# Reading an antibody interface with a stress-response A/B barrel protein

The target is a stress-response A/B barrel domain-containing protein: MSKIYRVTLFKLPKEEDINGVLPKYAALKDEAKKDGKPYILSASASRIHQDPRNQGFTVCATTSFASLDDMRYYDNEDEAHGAIKTYLKQRVEGPPLMVYMDKE

The starting binder is an antibody Fv: VH: QLQLQESGPGLVKPSETLTLTCTVSGGKISDDIYYWVWIRQPPGKGLEWIGHIGELDFTIYNPSLKSRVTVSVDTSKNQFSLKLNSVAATDTALYYCARSDLLDHAGAIDIWGQGTLVTVSS VL: QSALTQPASVSGSPGQSITISCTGTSSDVGNLNFVSWYQQHPGKAPELMIYKVSNRPSGVSDRFSGSKSGNTASLTISGLQAEDEADYYCSSYTPNRKYVFGGGTKLTVL

Predicted starting complex, target first:
Amino acid sequence: MSKIYRVTLFKLPKEEDINGVLPKYAALKDEAKKDGKPYILSASASRIHQDPRNQGFTVCATTSFASLDDMRYYDNEDEAHGAIKTYLKQRVEGPPLMVYMDKE
Amino acid sequence: QLQLQESGPGLVKPSETLTLTCTVSGGKISDDIYYWVWIRQPPGKGLEWIGHIGELDFTIYNPSLKSRVTVSVDTSKNQFSLKLNSVAATDTALYYCARSDLLDHAGAIDIWGQGTLVTVSS
Amino acid sequence: QSALTQPASVSGSPGQSITISCTGTSSDVGNLNFVSWYQQHPGKAPELMIYKVSNRPSGVSDRFSGSKSGNTASLTISGLQAEDEADYYCSSYTPNRKYVFGGGTKLTVL
């Protein structure tokens, strides 16, 4: 069964908003529960170095899951992820870029 | 079991604003893997994508309508809405609300409302 | 604003196979872009028949198949039945998160 590796890029133009989201991702692995148990294999976010090729993206979040079903739960059901989404509303400038892939 | 139902006026006068609401039942609007979509079909003609709202409430609109259209969501009522300003006779159409499933159907529109006819009468 | 090109109509007899074409460009139908197909009976909403070029959603007959070559996607209906008489639309979901529909094809059975 292939693990799922996910990368999400955000356009957060304000430094205080970047500083606010990084610890939320750092806590995500411990706070996110499925059937009362941790299920996220890894979670972190980092500030993106400024470079003209960045296209305005300022934060990179990485998450990984044991299965696509766990990622589906992360998007549809997880309250810790839901709180991150609530924080990000009205702070991001444009849609995030999200990709996910198998990781052997 | 997820169902979509359009509601709104059947008749709108030229230059006025058309407002339609889609009520979602059997599921919730708020998540990242769906778009909530408006599509219309003029009588005897084909389907035209109007726009949609998705992740973090970002909207994308058909460029031909972008200046006149607003799509919004009200999660407390489990509804999303279409506002089309300055309507003309060419806006007469059957209006559908719909869901696009990004994760399991690769962005295809997997659930459609029944449609509501809107006539713009001068 | 641009529509994908479909024939206005196609016809076939019961039991035969027919194919409906959907032609666009490398930016909407070609390359790795996904195409979906919808069936619309008179007075009813469209229904998803094919997604991701060739995949059938649950409940759709295996008589419906999809394919793509270059900038042309195709819907094939085998074992044609009277209830297949309907309008058929292709659609693409482009990398810019925009939807484009074809003009529609009316399928007549006999």
């Amino acid at each position: 069964m292939s693990k799922i590796y996910r990368v999400t890029l955000f356009k957060l133009p304000k430094e205080e908003d970047i500083n606010g989201v990084l610890p939320k991702y750092a806590a995500l692995k411990d706070e996110a529960k499925k059937d009362g148990k941790p299920y996220i294999l890894s979670a972190s976010a980092s500030r993106i170095h400024q470079d003209p090729r960045n296209q305005g993206f300022t934060v990179c979040a990485t998450t990984s899951f044991a299965s696509l079903d766990d990622m589906r739960y992360y998007d549809n059901e997880d309250e810790a992820h839901g709180a991150i989404k609530t924080y990000l509303k009205q702070r991001v400038e444009g849609p995030p870029l999200m990709v996910y892939m198998d990781k052997e | 079991q997820l169902q979509l139902q359009e509601s709104g006026p059947g008749l709108v006068k030229p230059s006025e604003t058309l407002t339609l609401t889609c009520t979602v039942s059997g599921g919730k609007i708020s998540d990242d893997i769906y778009y909530w979509v408006w599509i219309r079909q003029p009588p005897g003609k084909g389907l035209e994508w109007i726009g949609h709202i998705g992740e973090l409430d970002f909207t994308i609109y058909n460029p031909s309508l972008k200046s006149r259209v607003t799509v919004s969501v009200d999660t407390s009522k489990n509804q999303f809405s279409l506002k089309l300003n300055s309507v003309a006779a060419t806006d007469t159409a059957l209006y559908y609300c719909a869901r696009s499933d990004l994760l399991d159907h690769a962005g295809a529109i997997d659930i459609w409302g029944q449609g509501t006819l809107v006539t713009v009468s001068s | 604003q641009s529509a994908l090109t479909q024939p206005a109509s196609v016809s076939g007899s019961p039991g035969q196979s027919i194919t409906i074409s959907c032609t666009g460009t490398s930016s909407d139908v070609g390359n790795l872009n996904f195409v979906s197909w919808y069936q619309q009976h008179p007075g009813k909403a469209p229904e998803l028949m094919i997604y991701k070029v060739s995949n059938r959603p649950s409940g759709v007959s295996d008589r419906f198949s999809g394919s793509k070559s270059g900038n042309t996607a195709s819907l094939t209906i085998s074992g044609l039945q009277a209830e297949d008489e309907a309008d058929y639309y292709c659609s693409s979901y482009t990398p810019n998160r925009k939807y484009v529909f074809g003009g529609g094809t009316k399928l007549t059975v006999l």

HC and LC mark the binder's heavy and light chains, each numbered sequentially. All structures and outcomes here come from computation, and none has been checked by experiment.

The target site combines a largely helical, polar stretch, including R72, D75, N76 and K85, with a loop carrying K89, V92, G94, P95 and P96. At the start, HC residues 31–33 in CDR-H1 face target D75 and N76, CDR-H2 meets the loop, and CDR-H3 reaches target R72.

## Step 1: HC D32E + I33L + D57E + D104G

What do three conservative replacements and a glycine do? They are predicted to destabilize the complex severely. Glycine cannot keep the salt bridge from HC D104 to target R72, but no reliable pose emerges, so the cause remains uncertain.

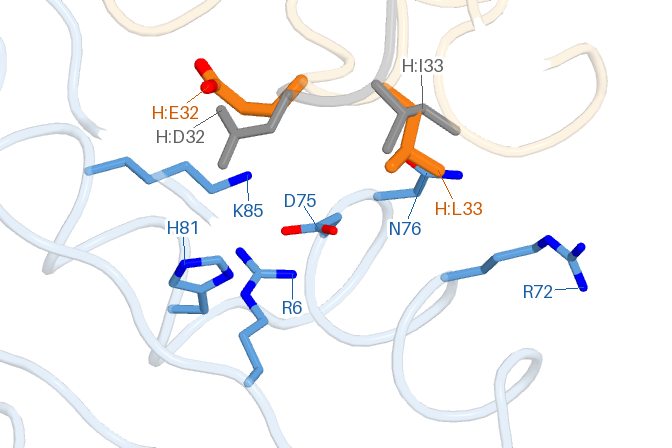
HC D32E + I33L near target D75, N76 and K85, with old side chains gray, new ones orange and target residues blue. Throughout, dashed lines are the polar contacts of just the one model drawn; the discussion ignores those that don't recur across predictions.

## Step 2: HC E55I + L103Q

What if one position loses polarity while another gains it? The pair is predicted to destabilize the complex. HC I55 touches target P96, as the glutamate does. HC Q103 adds a hydrogen bond to target R72 but loses leucine's contact with target Y100. Either replacement could be responsible.

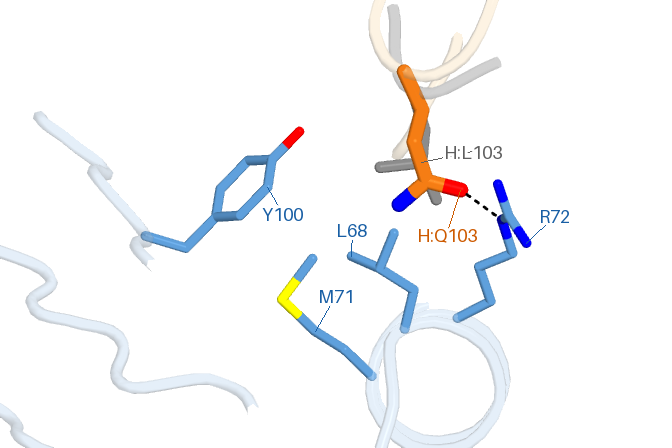
HC L103Q beside target L68, M71, R72 and Y100.

## Step 3: HC D31N + D57Q

Can amides stand in for acids? Here they are predicted to destabilize the complex. HC N31 still meets target N76, while HC Q57 rests against target K89 without the former salt bridge. That missing charge pair is a plausible cause.

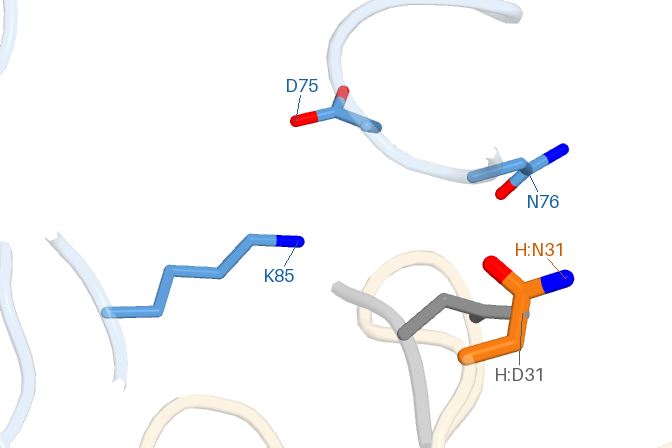
HC D31N near target D75, N76 and K85.

## Step 4: HC I33S + L56D

How do polar groups fare in place of two hydrophobic ones? Strong destabilization is predicted, with no dependable pose. HC L56 normally nestles among target K85, L88, K89, V92 and P96, where partly burying an aspartate is probably costly.

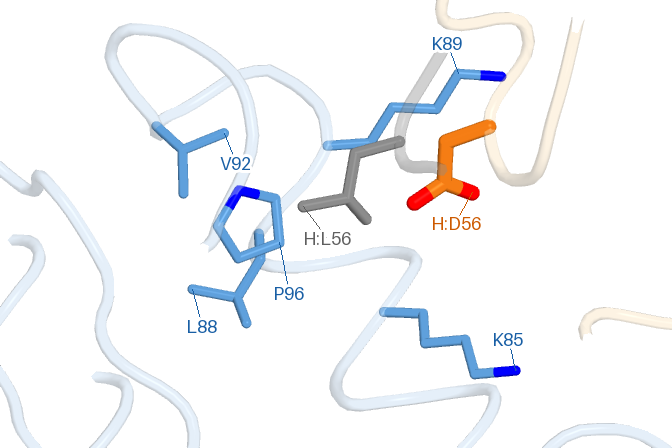
HC L56D among target K85, L88, K89, V92 and P96.

## Step 5: HC F58I + LC R97D

What follows from removing a ring and reversing a charge? The complex is predicted to become less stable. HC I58 keeps phenylalanine's neighbors, target V92, G94 and P95. LC D97 loses arginine's hydrogen bond to the target P96 backbone, and HC E55 also loses contact with that proline, suggesting a looser hold on the loop.

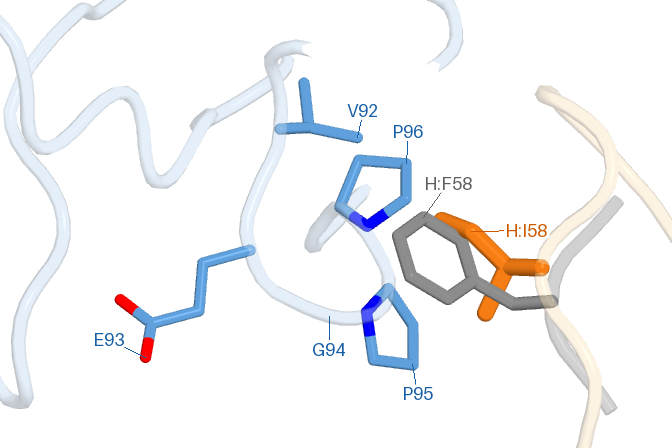
HC F58I against target V92, G94 and P95.

## Step 6: HC S30W + D32S + I33N + LC V35L

How does a reworked CDR-H1 fare alongside a light-chain replacement? This set is predicted to stabilize the complex and becomes the best design so far.

HC D32 pairs with target K85 but sits near the like charge of target D75. Serine gives up the salt bridge and hydrogen-bonds to that aspartate's side chain and backbone, probably relieving repulsion. HC N33 adds a hydrogen bond to target N76. HC W30 only grazes the target, and LC L35 makes no lasting contact. No single replacement can claim the gain.

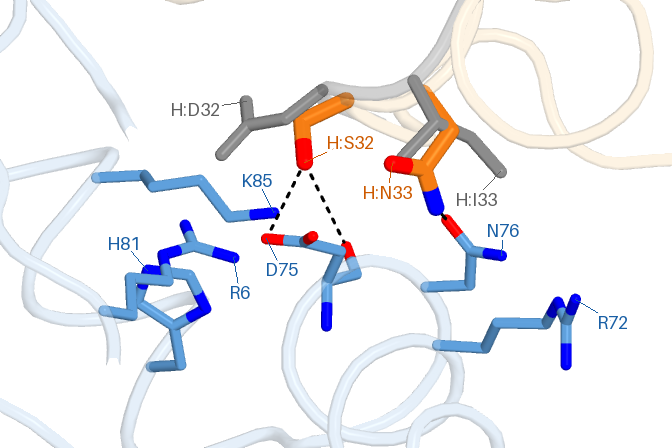
HC D32S + I33N near target D75, N76 and K85.

## Step 7: HC N33R + L103K

Does the site suit two more positive charges? They are predicted to destabilize the complex greatly, and the pose is unresolved. HC R33 replaces a hydrogen-bond partner of target N76, while HC K103 replaces a leucine beside target R72, where repulsion is possible.

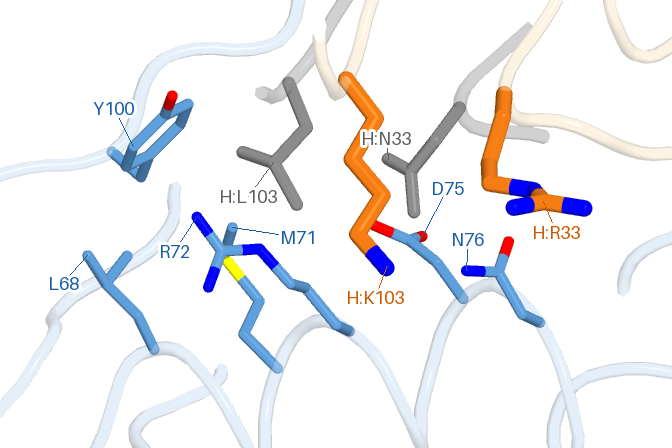
HC N33R + L103K with target R72, D75, N76 and Y100.

## Step 8: HC D31G + LC R97A

What happens when two contacting side chains are trimmed? The prediction is a more stable complex, so both replacements carry forward.

HC G31 now only brushes target N76, and LC A97 gives up arginine's contacts with target P95 and P96. Meanwhile, HC S32 gains a hydrogen bond between its backbone and that of target D75, HC N33 settles against target N76, and HC L103 reaches target L68. Glycine's flexibility may let CDR-H1 sit closer.

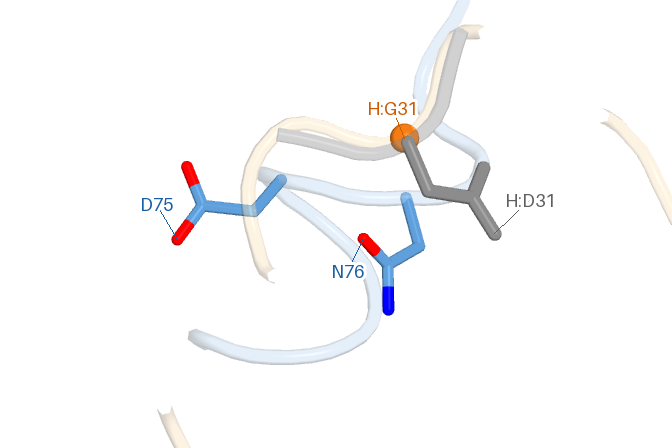
HC D31G beside target D75 and N76.

## Step 9: HC E55R + D104E

What about reversing one acid's charge and lengthening another? Together they are predicted to destabilize the complex. HC E104 preserves the salt bridge to target R72. HC R55 lies more firmly against target P96 but approaches target R6, and that repulsion may outweigh new contacts elsewhere.

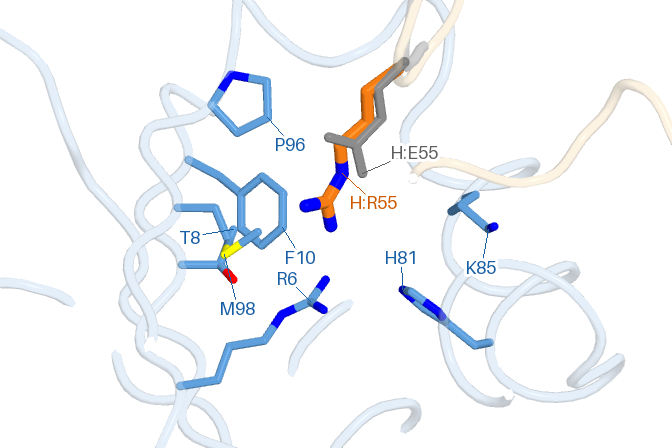
HC E55R near target R6, K85 and P96.

## Step 10: HC G31P + S32H + N33G + E55L

How does a different CDR-H1 backbone fare with a leucine at HC 55? A large loss of stability is predicted. HC P31 and L55 both meet target K85, but HC H32 lacks serine's hydrogen bonds to target D75, and HC W30 loses its hold on target N76 and E77. The new contacts apparently cannot compensate.

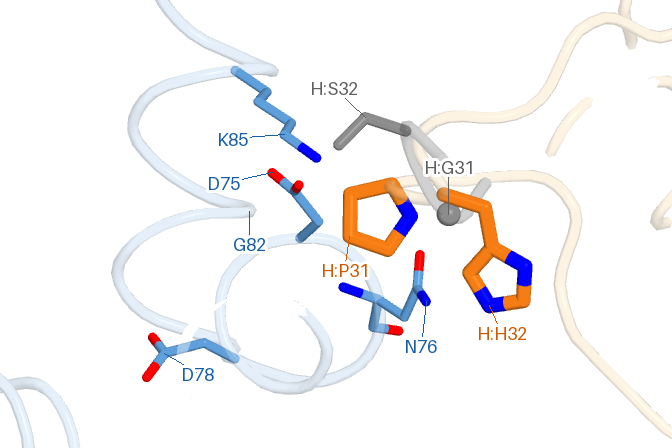
HC G31P + S32H near target D75, N76, G82 and K85.

## Step 11: HC F58S + D104R

Can serine replace a ring while arginine replaces an acid? The combination is predicted to destabilize the complex sharply. HC S58 retains only target P95 from the loop surface that phenylalanine covers. HC R104 turns the salt bridge with target R72 into a meeting of like charges. Both changes probably hurt.

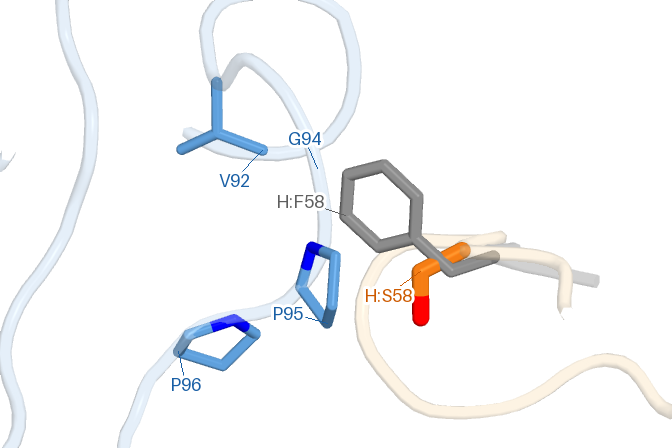
HC F58S against target V92, G94, P95 and P96.

## Step 12: HC S32I + Y34F + D57L + F58R

What if polarity is redistributed across CDR-H1 and CDR-H2? Predicted stability falls steeply. There is no trustworthy pose to explain why, though HC I32 lacks serine's hydroxyl, HC L57 cannot form a salt bridge with target K89, and HC R58 brings charge to a nonpolar contact.

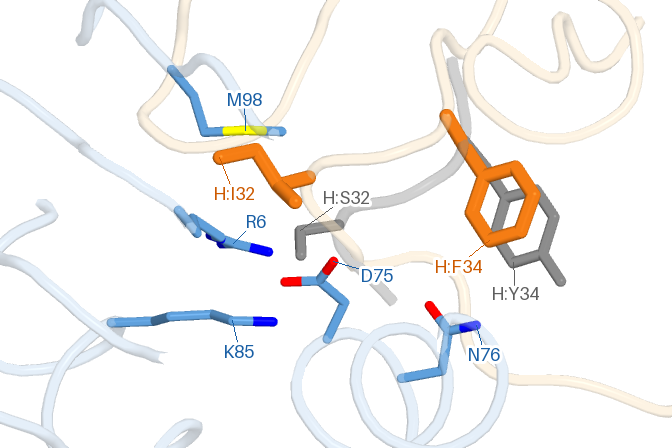
HC S32I + Y34F near target D75, N76 and K85.

## Step 13: HC S32P + N33S

Do other small residues suit these positions? These two are predicted to destabilize the complex strongly. HC S33 still hydrogen-bonds to target N76, but HC P32 merely leans on target D75. Proline has neither a backbone NH nor a hydroxyl, which likely explains the missing hydrogen bonds.

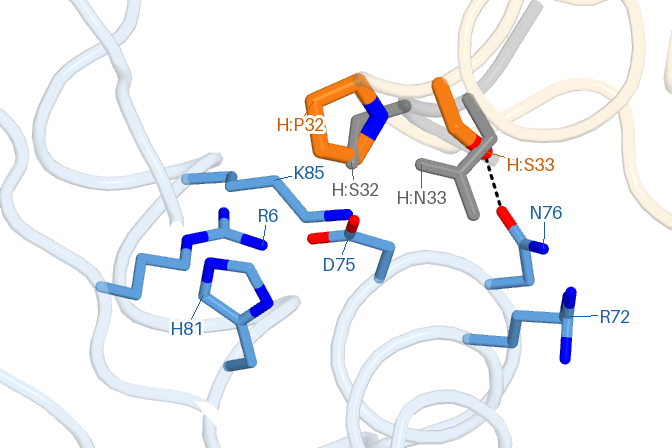
HC S32P + N33S near target D75, N76 and K85.

## Step 14: HC Y34Q + L103Q

How does HC L103Q behave in new company? This pair is predicted to stabilize the complex and joins the best design so far.

HC Q103 stays against target R72, trades target Y100 for M71, and hydrogen-bonds to the target L68 backbone, which leucine's side chain cannot do. HC Q34, like the tyrosine, only skims target N76, while HC N33 loses some contact there. The contrast with step 2 could reflect the partner replacement or the changed background.

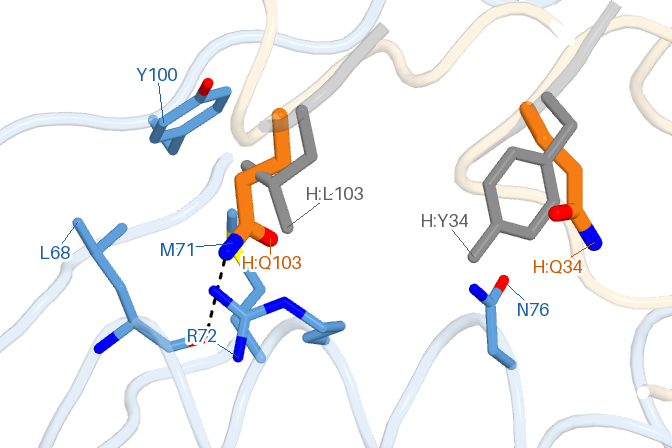
HC Y34Q + L103Q with target L68, M71, R72, N76 and Y100.

## Step 15: HC S32D + D104E

What if aspartate returns to HC 32 while HC 104 lengthens? The complex is predicted to be far less stable. HC D32 recovers its salt bridge with target K85 but again sits beside negatively charged target D75. HC E104 this time hardly reaches target R72, so both replacements may contribute.

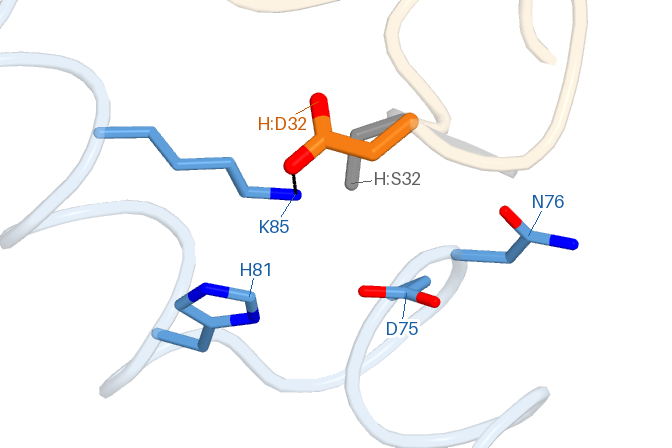
HC S32D beside target D75, N76, H81 and K85.

## Step 16: HC G31S + N33H

Is there room for larger polar neighbors around HC S32? They are predicted to destabilize the complex substantially. Both new side chains hydrogen-bond to target N76, yet HC S32 loses its backbone-mediated bonds with target D75 and N76. The loop appears to shift out of a more favorable arrangement.

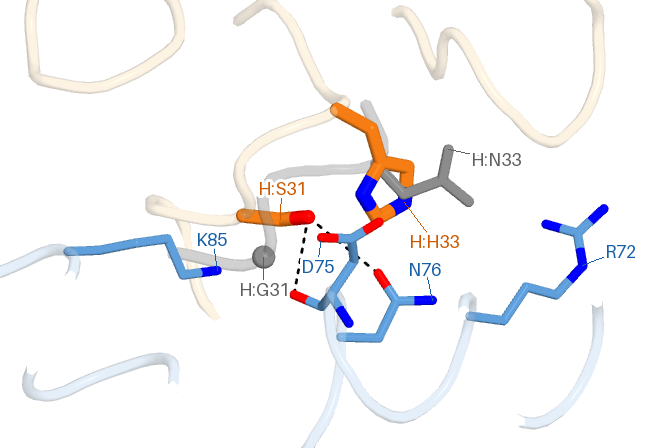
HC G31S + N33H near target R72, D75, N76 and K85.

## The resulting design

The overall best comes from step 14 and is predicted to form a far more stable complex than the start. It carries HC S30W + D31G + D32S + I33N + Y34Q + L103Q and LC V35L + R97A.

Its sequence is: VH: QLQLQESGPGLVKPSETLTLTCTVSGGKIWGSNQYWVWIRQPPGKGLEWIGHIGELDFTIYNPSLKSRVTVSVDTSKNQFSLKLNSVAATDTALYYCARSDLQDHAGAIDIWGQGTLVTVSS VL: QSALTQPASVSGSPGQSITISCTGTSSDVGNLNFLSWYQQHPGKAPELMIYKVSNRPSGVSDRFSGSKSGNTASLTISGLQAEDEADYYCSSYTPNAKYVFGGGTKLTVL

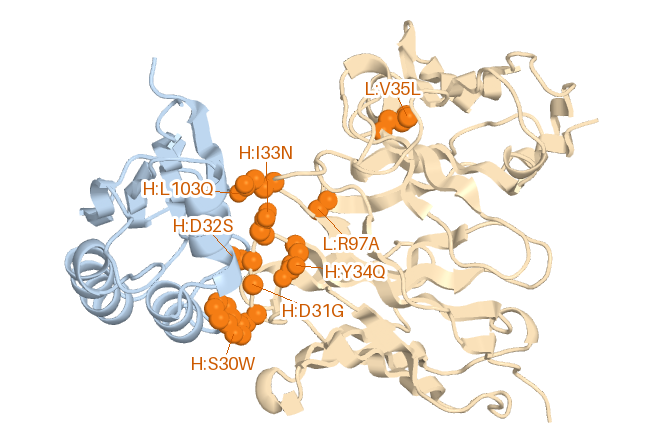
The whole final complex, with the target pale blue, the binder pale orange and side chains that differ from the start as orange spheres.

## What this target wants from a binder

Every step combines replacements, so preferences at single positions are inferences.

In CDR-H1, the predictions favor a small, neutral hydrogen-bonding residue, HC S32, facing target D75, N76 and K85. It is flanked by flexible HC G31 and by HC N33, whose backbone bonds to target N76. Bulky HC W30 covers target N76, E77, G82 and K85.

In CDR-H2, they favor hydrophobic HC L56 and aromatic HC F58 over the patch around target L88, V92, P95 and P96, with acidic HC D57 paired to target K89. In CDR-H3, they favor the short acid HC D104 opposite target R72 and, in this background, the neutral amide HC Q103 near target L68 and M71.

The predictions argue against placing like charges near target D75, R72 or R6, putting charged or small polar residues on the hydrophobic patch, removing the acids that pair with target K89 and R72, or disturbing the hydrogen bonds around HC S32.